A binder at this site on an inner membrane YgaP-like transmembrane domain-containing protein from Bacillaceae faced a mixed surface. Helices and neighbouring loops set leucines among asparagines, lysines and acidic side chains, so the problem was to cover nonpolar patches without leaving buried polar groups short of partners.

Target sequence: MQFRSTFLPPTTTKVNRNTADSINDSIQEQTNLNLNDYKTKSKEEIQARLHKLDHEWDTERVLEVNFASIVLISSLYGLLGRKKWLVLSGIASVFMIQHALQGWCPPLAVIRRLKVRTAAEINLERNGLKELLED

Starting nanobody (VHH) sequence: EVQLVESGGGVVQPGRSLRLSCAASGFTISSHQMHWVRQAPGKGLEWIGNIFAQGFTAYNPSLKSLVTISRDDSTNTLYLQMNSLRAEDTAIYYCARGRGRGYRFDYWGKGTLVTVSS

All structures and rankings here were computed predictions, and none was confirmed by experiment. Numbering runs sequentially along each chain and follows no antibody scheme. Each candidate was made from, and compared with, the working design, meaning the best one up to that point.

## Candidate 1: F52L, F56W, G100I

Combining F52L, F56W and G100I gave a candidate that ranked worse than the start. In the binder's CDR2, Phe52 had rested against target Leu35, Glu131 and Leu132, and Phe56 against target Thr31, Asn32, Leu35 and Leu124, while Gly100 in CDR3 made little contact. The variant had no reliable pose. Disturbed aromatic packing was a plausible cause, but no single substitution could be blamed.

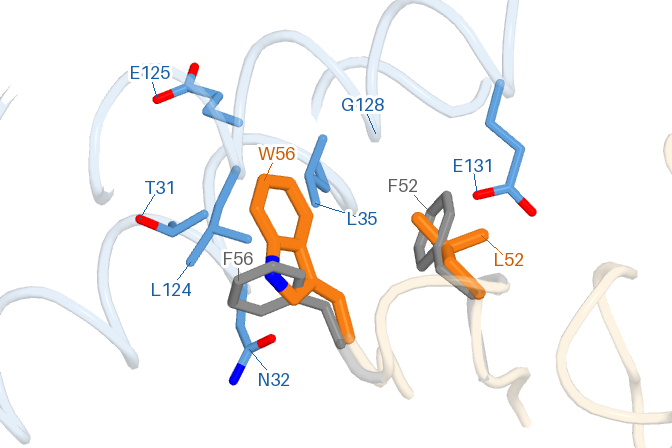
F56W and F52L laid onto the earlier pose, with old side chains in gray, new ones in orange, and target residues including Leu35, Leu124 and Glu131 in blue. In every panel, a dashed line is a polar contact in that particular model; a bond that most other predictions lack is treated as absent in the text.

## Candidate 2: R104H

R104H left the ranking essentially unchanged and was not kept. The CDR3 arginine had only grazed target Glu134 and Asp135, which may explain the tolerance, although the histidine variant could not be placed with confidence.

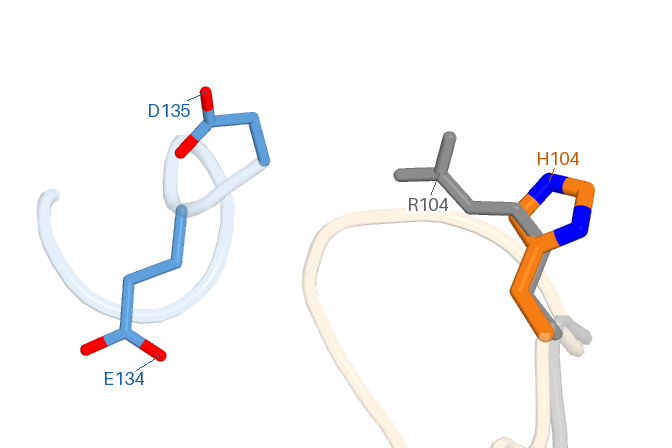
R104H beside target Glu134 and Asp135.

## Candidate 3: Q33Y, R99M, G100F

With Q33Y, R99M and G100F, the design ranked lower. Binder Gln33 in CDR1 had hydrogen-bonded to target Lys39 and lain against Glu131, while binder Arg99 and Gly100 skimmed the target's acidic end. Added bulk or lost polarity may have hurt, but no dependable pose emerged to tell.

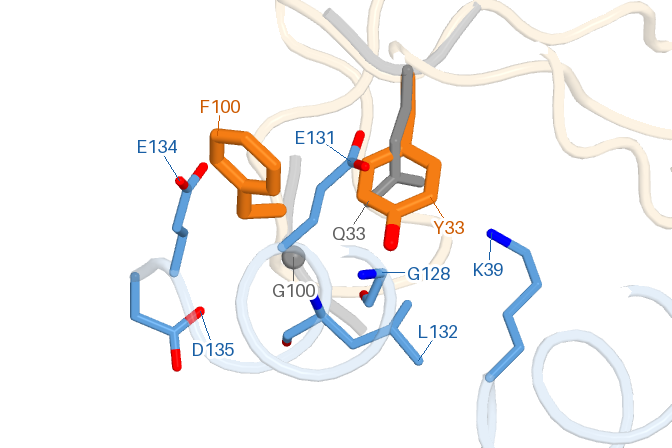
Q33Y and G100F laid onto the earlier pose near target Lys39, Glu131 and Glu134.

## Candidate 4: R104D

On its own, R104D ranked worse. It put a negative charge where arginine had been close to target Glu134 and Asp135. Since histidine had been tolerated, repulsion seemed a likelier cause than the loss of arginine, though the new geometry was uncertain.

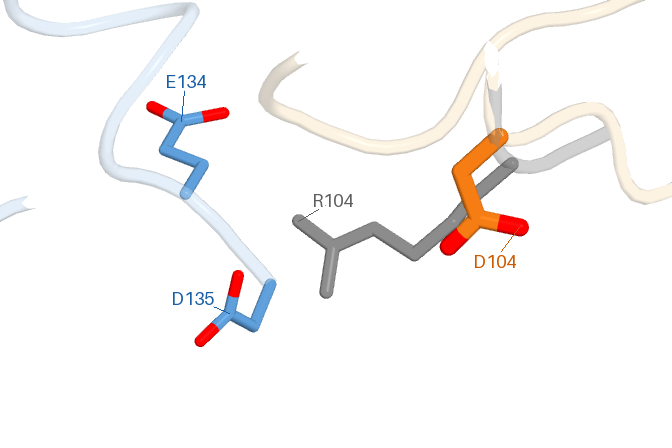
R104D beside target Glu134 and Asp135.

## Candidate 5: R101P

The R101P candidate ranked lower. Arg101 in CDR3 had lain along target Ser42, Lys43, Ile46 and Leu132, hydrogen-bonding to the Lys41 backbone and, through its own backbone, to that of Leu132. Proline has neither the reach nor a backbone NH, a plausible explanation in the absence of a trustworthy pose.

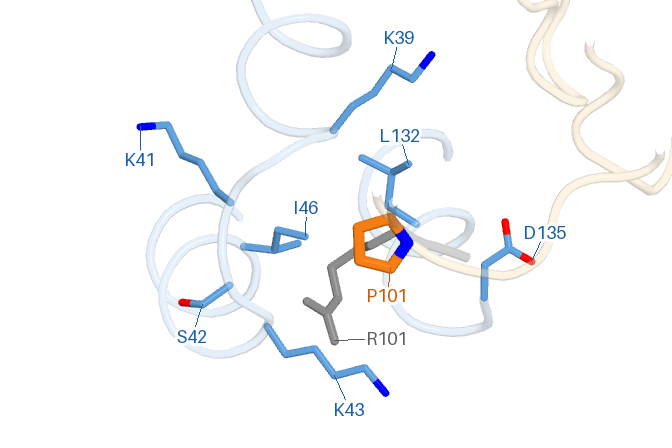
R101P among target Lys41, Ser42, Lys43, Ile46 and Leu132.

## Candidate 6: A53V

A53V ranked about level with the working design. This CDR2 position kept its backbone hydrogen bond to target Glu131, and valine added packing there. Binder Gln33 meanwhile lost its contact with Glu131, and binder Arg99 gained a hydrogen bond to the target Asp135 backbone. The exchange brought no evident benefit, so alanine stayed.

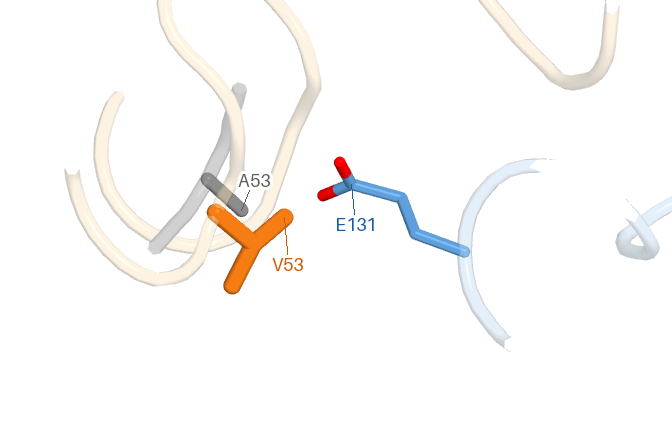
A53V next to target Glu131.

## Candidate 7: Q33K, G100Y, R104Y

Together, Q33K, G100Y and R104Y ranked worse. Lysine replaced a hydrogen-bond partner of target Lys39 with a like charge, and the tyrosines put rings at CDR3 positions that had made only glancing contact near target Glu134. Either change could have been costly, and the modelled complex was too uncertain to decide.

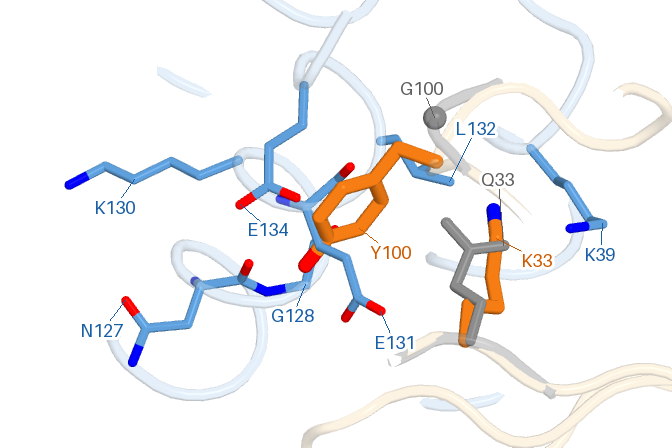
G100Y and Q33K laid onto the earlier pose near target Lys39, Glu131 and Leu132.

## Candidate 8: F56Y, G102R, R104Y

The set F56Y, G102R and R104Y ranked lower. Binder Gly102 had formed a backbone-to-backbone hydrogen bond with target Lys39, and arginine may have strained that arrangement or repelled the lysine. Without a credible pose, this could not be separated from the effects of the new tyrosines.

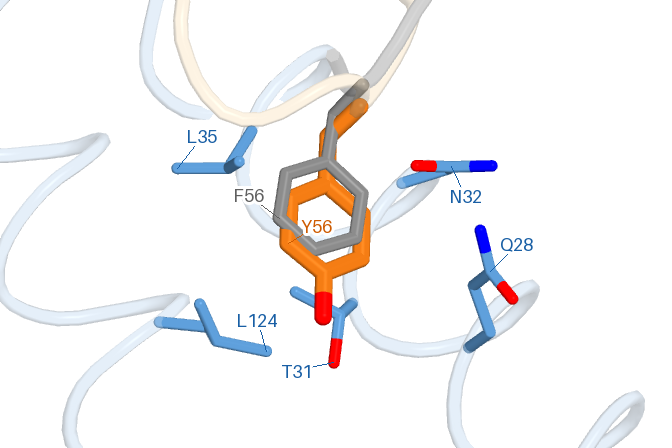
F56Y among target Gln28, Thr31, Asn32, Leu35 and Leu124.

## Candidate 9: F52K

F52K alone made the design rank worse. A flexible, charged chain replaced the ring that had covered target Leu35, Glu131 and Leu132. No convincing pose resulted, but the outcome suggested that nonpolar cover mattered more here than a possible charge pair with Glu131.

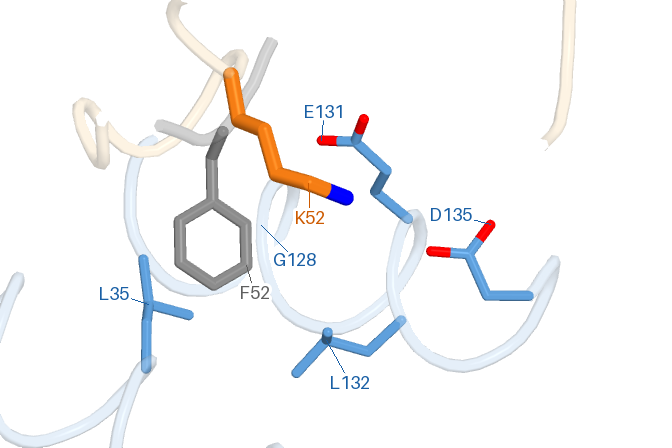
F52K facing target Leu35, Glu131 and Leu132.

## Candidate 10: Y103F

Y103F made no real difference to the ranking and was set aside. The CDR3 ring still lay against target Lys39 but no longer against Thr40, and binder Arg99 gained a hydrogen bond to the target Asp135 backbone. The hydroxyl appeared dispensable.

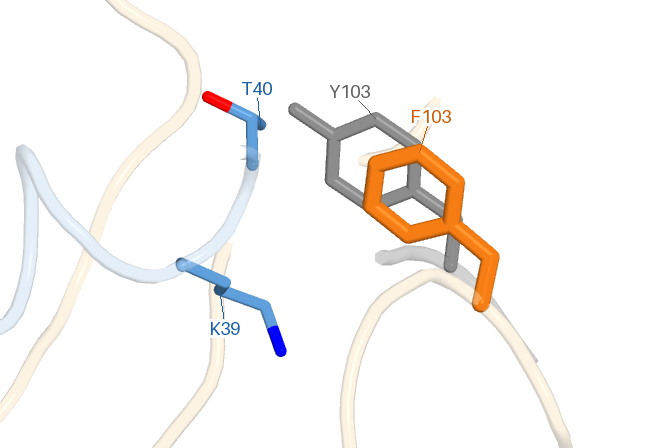
Y103F beside target Lys39 and Thr40.

## Candidate 11: R101W

With R101W, the nanobody ranked lower. Its placement was unreliable, but a rigid indole probably could not reproduce arginine's path along target Ser42, Lys43 and Ile46 or its bond to the Lys41 backbone. Taken with proline, this pointed to a need for a long, flexible hydrogen-bond donor.

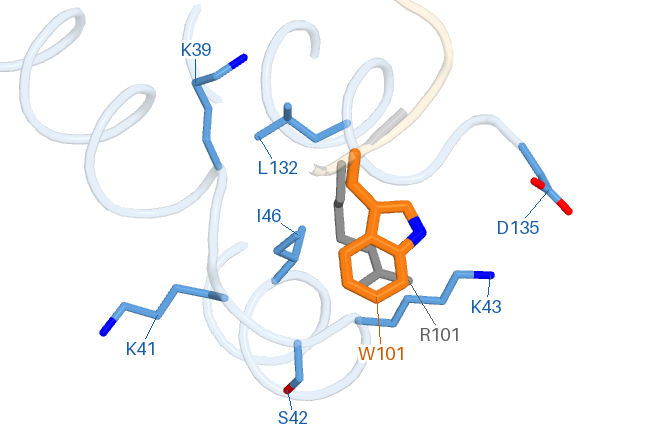
R101W among target Lys41, Ser42, Lys43, Ile46 and Leu132.

## Candidate 12: A53K, F56Y, T57P

A53K, F56Y and T57P, all in CDR2, ranked far better and became part of the working design. Binder Lys53 retained the backbone hydrogen bond to target Glu131, packed against it and formed a salt bridge with Glu134. Binder Tyr56 kept the ring contacts with target Thr31, Leu35 and Leu124, gave up packing against Asn32, and hydrogen-bonded to the Gln28 backbone. Binder Pro57 lost threonine's backbone bond to target Asn32.

Elsewhere in the binder, Asn50 took over from Gln33 as the hydrogen-bond partner of target Lys39. Trp47 and Phe52 gained contacts with target Asn36 and Gly128, respectively, while Gln33 and Ala58 lost their packing. The new charge pair and hydroxyl bond were plausible contributors, but no substitution was tested alone.

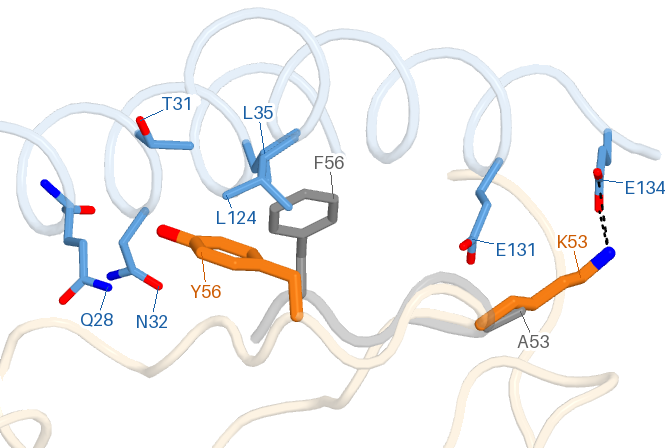
F56Y and A53K near target Gln28, Leu35, Glu131 and Glu134, with the old binder laid onto the new pose.

## Candidate 13: Y59T

Y59T ranked worse than the new working design. Threonine preserved this CDR2 position's backbone hydrogen bonds to target Asn32 and Asn36, but binder Gln54 lost its backbone bond to target Glu131. The tyrosine ring may have supported the loop indirectly.

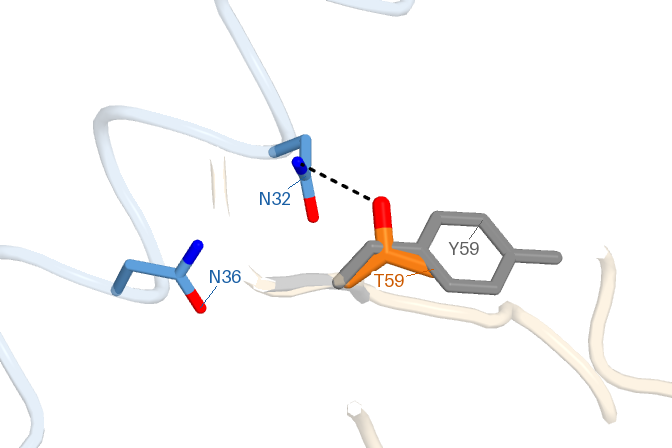
Y59T beside target Asn32 and Asn36.

## Candidate 14: F52L, P57L, G100H

The candidate carrying F52L, P57L and G100H ranked far lower. The pose shifted, and binder Leu52 met target Asn32 where phenylalanine had covered Leu35, Gly128 and Glu131. Binder Leu57 made only slight contact, and His100 settled against target Asp135. Framework Trp47 lost its packing against target Asn36 and Lys39, and binder Asn50 its bond to Lys39. New polar contacts, including a salt bridge from binder Lys53 to target Glu131, did not compensate. The result fitted a preference for a ring at position 52 without isolating it.

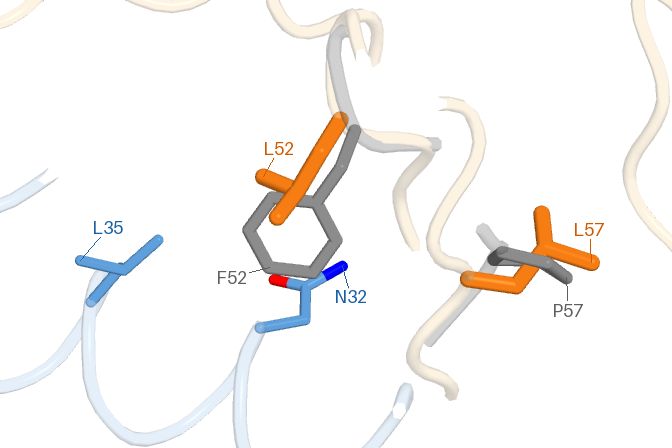
F52L and P57L near target Asn32 and Leu35, with the old binder laid onto the new pose.

## Candidate 15: A58R, G102A, R104K

After A58R, G102A and R104K, the design ranked far worse. Binder Arg58 gained packing against target Leu35 and Asn36 and a bond to the Leu35 backbone, while binder Lys104 remained peripheral. Binder Ala102 lost glycine's backbone bond to target Lys39, and Asn50 also let go of that lysine, although Arg101 and Tyr103 made new contacts with it. Both candidates replacing Gly102 ranked lower, hinting that the loop needed glycine, but both carried other substitutions.

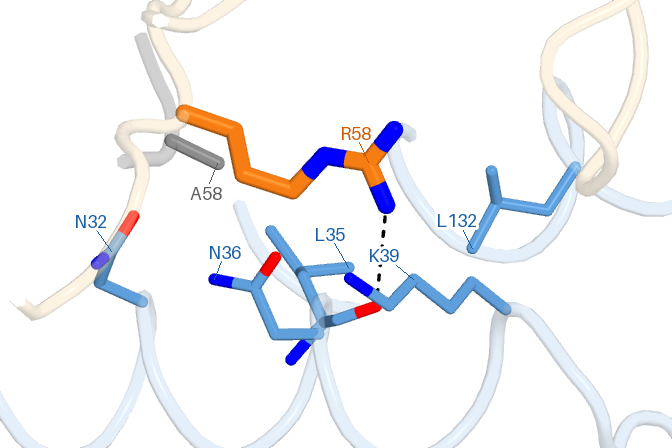
A58R among target Asn32, Leu35, Asn36 and Lys39.

## Candidate 16: Y59V

Y59V ranked lower. The backbone bonds to target Asn32 and Asn36 persisted, so the contacts did not explain the drop. Valine and threonine are both small and beta-branched, and perhaps neither supported CDR2 as tyrosine did.

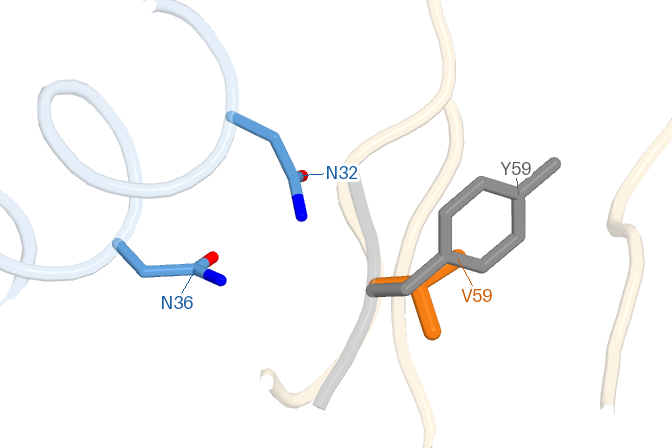
Y59V beside target Asn32 and Asn36.

## Candidate 17: A58L

A58L ranked higher and was carried forward. Alanine in CDR2 had scarcely reached target Asn32 and Asn36, whereas leucine packed against both and against Leu35, apparently filling spare room along the helix. Binder Tyr56 gained a hydrogen bond to target Asn32, and framework Pro61 met target Asn36. In exchange, binder Trp47, Phe52 and Tyr56 lost packing against target Asn36, Leu35 and Thr31, respectively.

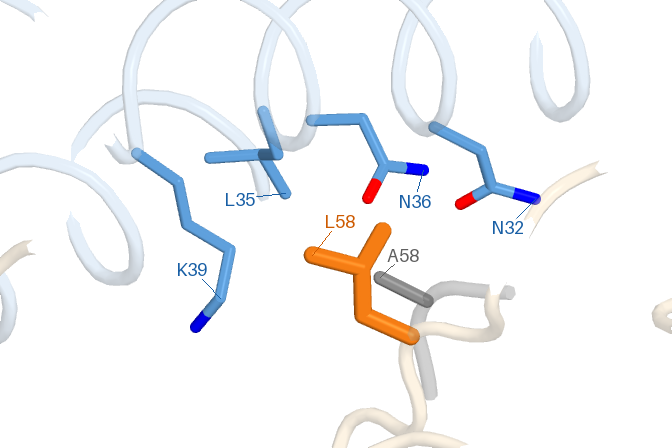
A58L among target Asn32, Leu35, Asn36 and Lys39.

## The resulting design and its interface

Candidate 17 was the best overall, carrying A53K, F56Y, T57P and A58L. It ranked far better than the start, and its interface was predicted with moderate confidence.

Final sequence: EVQLVESGGGVVQPGRSLRLSCAASGFTISSHQMHWVRQAPGKGLEWIGNIFKQGYPLYNPSLKSLVTISRDDSTNTLYLQMNSLRAEDTAIYYCARGRGRGYRFDYWGKGTLVTVSS

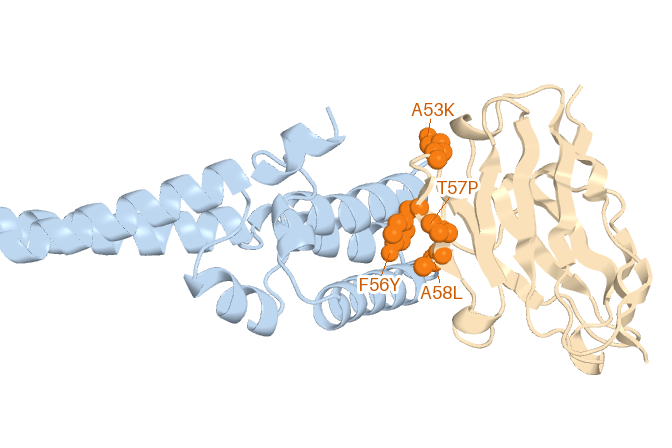
The whole final complex, with the target in pale blue, the binder in pale orange and side chains that differ from the start as orange spheres.

The predictions favored a binder whose CDR2 covered the target helices with an aromatic ring at 52 and a medium-sized nonpolar side chain at 58, with tyrosine retained at 59. They favored Lys53, Tyr56 and Pro57 as a set, offering a positive charge to target Glu134 and a hydrogen-bonding ring near target Asn32, Leu35 and Leu124. In CDR3, they favored arginine at 101 reaching toward target Ile46 and Leu132, and probably glycine at 102 against the target Lys39 backbone. Either tyrosine or phenylalanine served at 103.

The predictions disfavored lysine at binder position 52, small branched residues at 59, proline or tryptophan at 101, and aspartate at 104 beside the target's acidic end. Bulky residues at 100 and replacements for Gln33 also warranted caution, although they were only tested alongside other substitutions.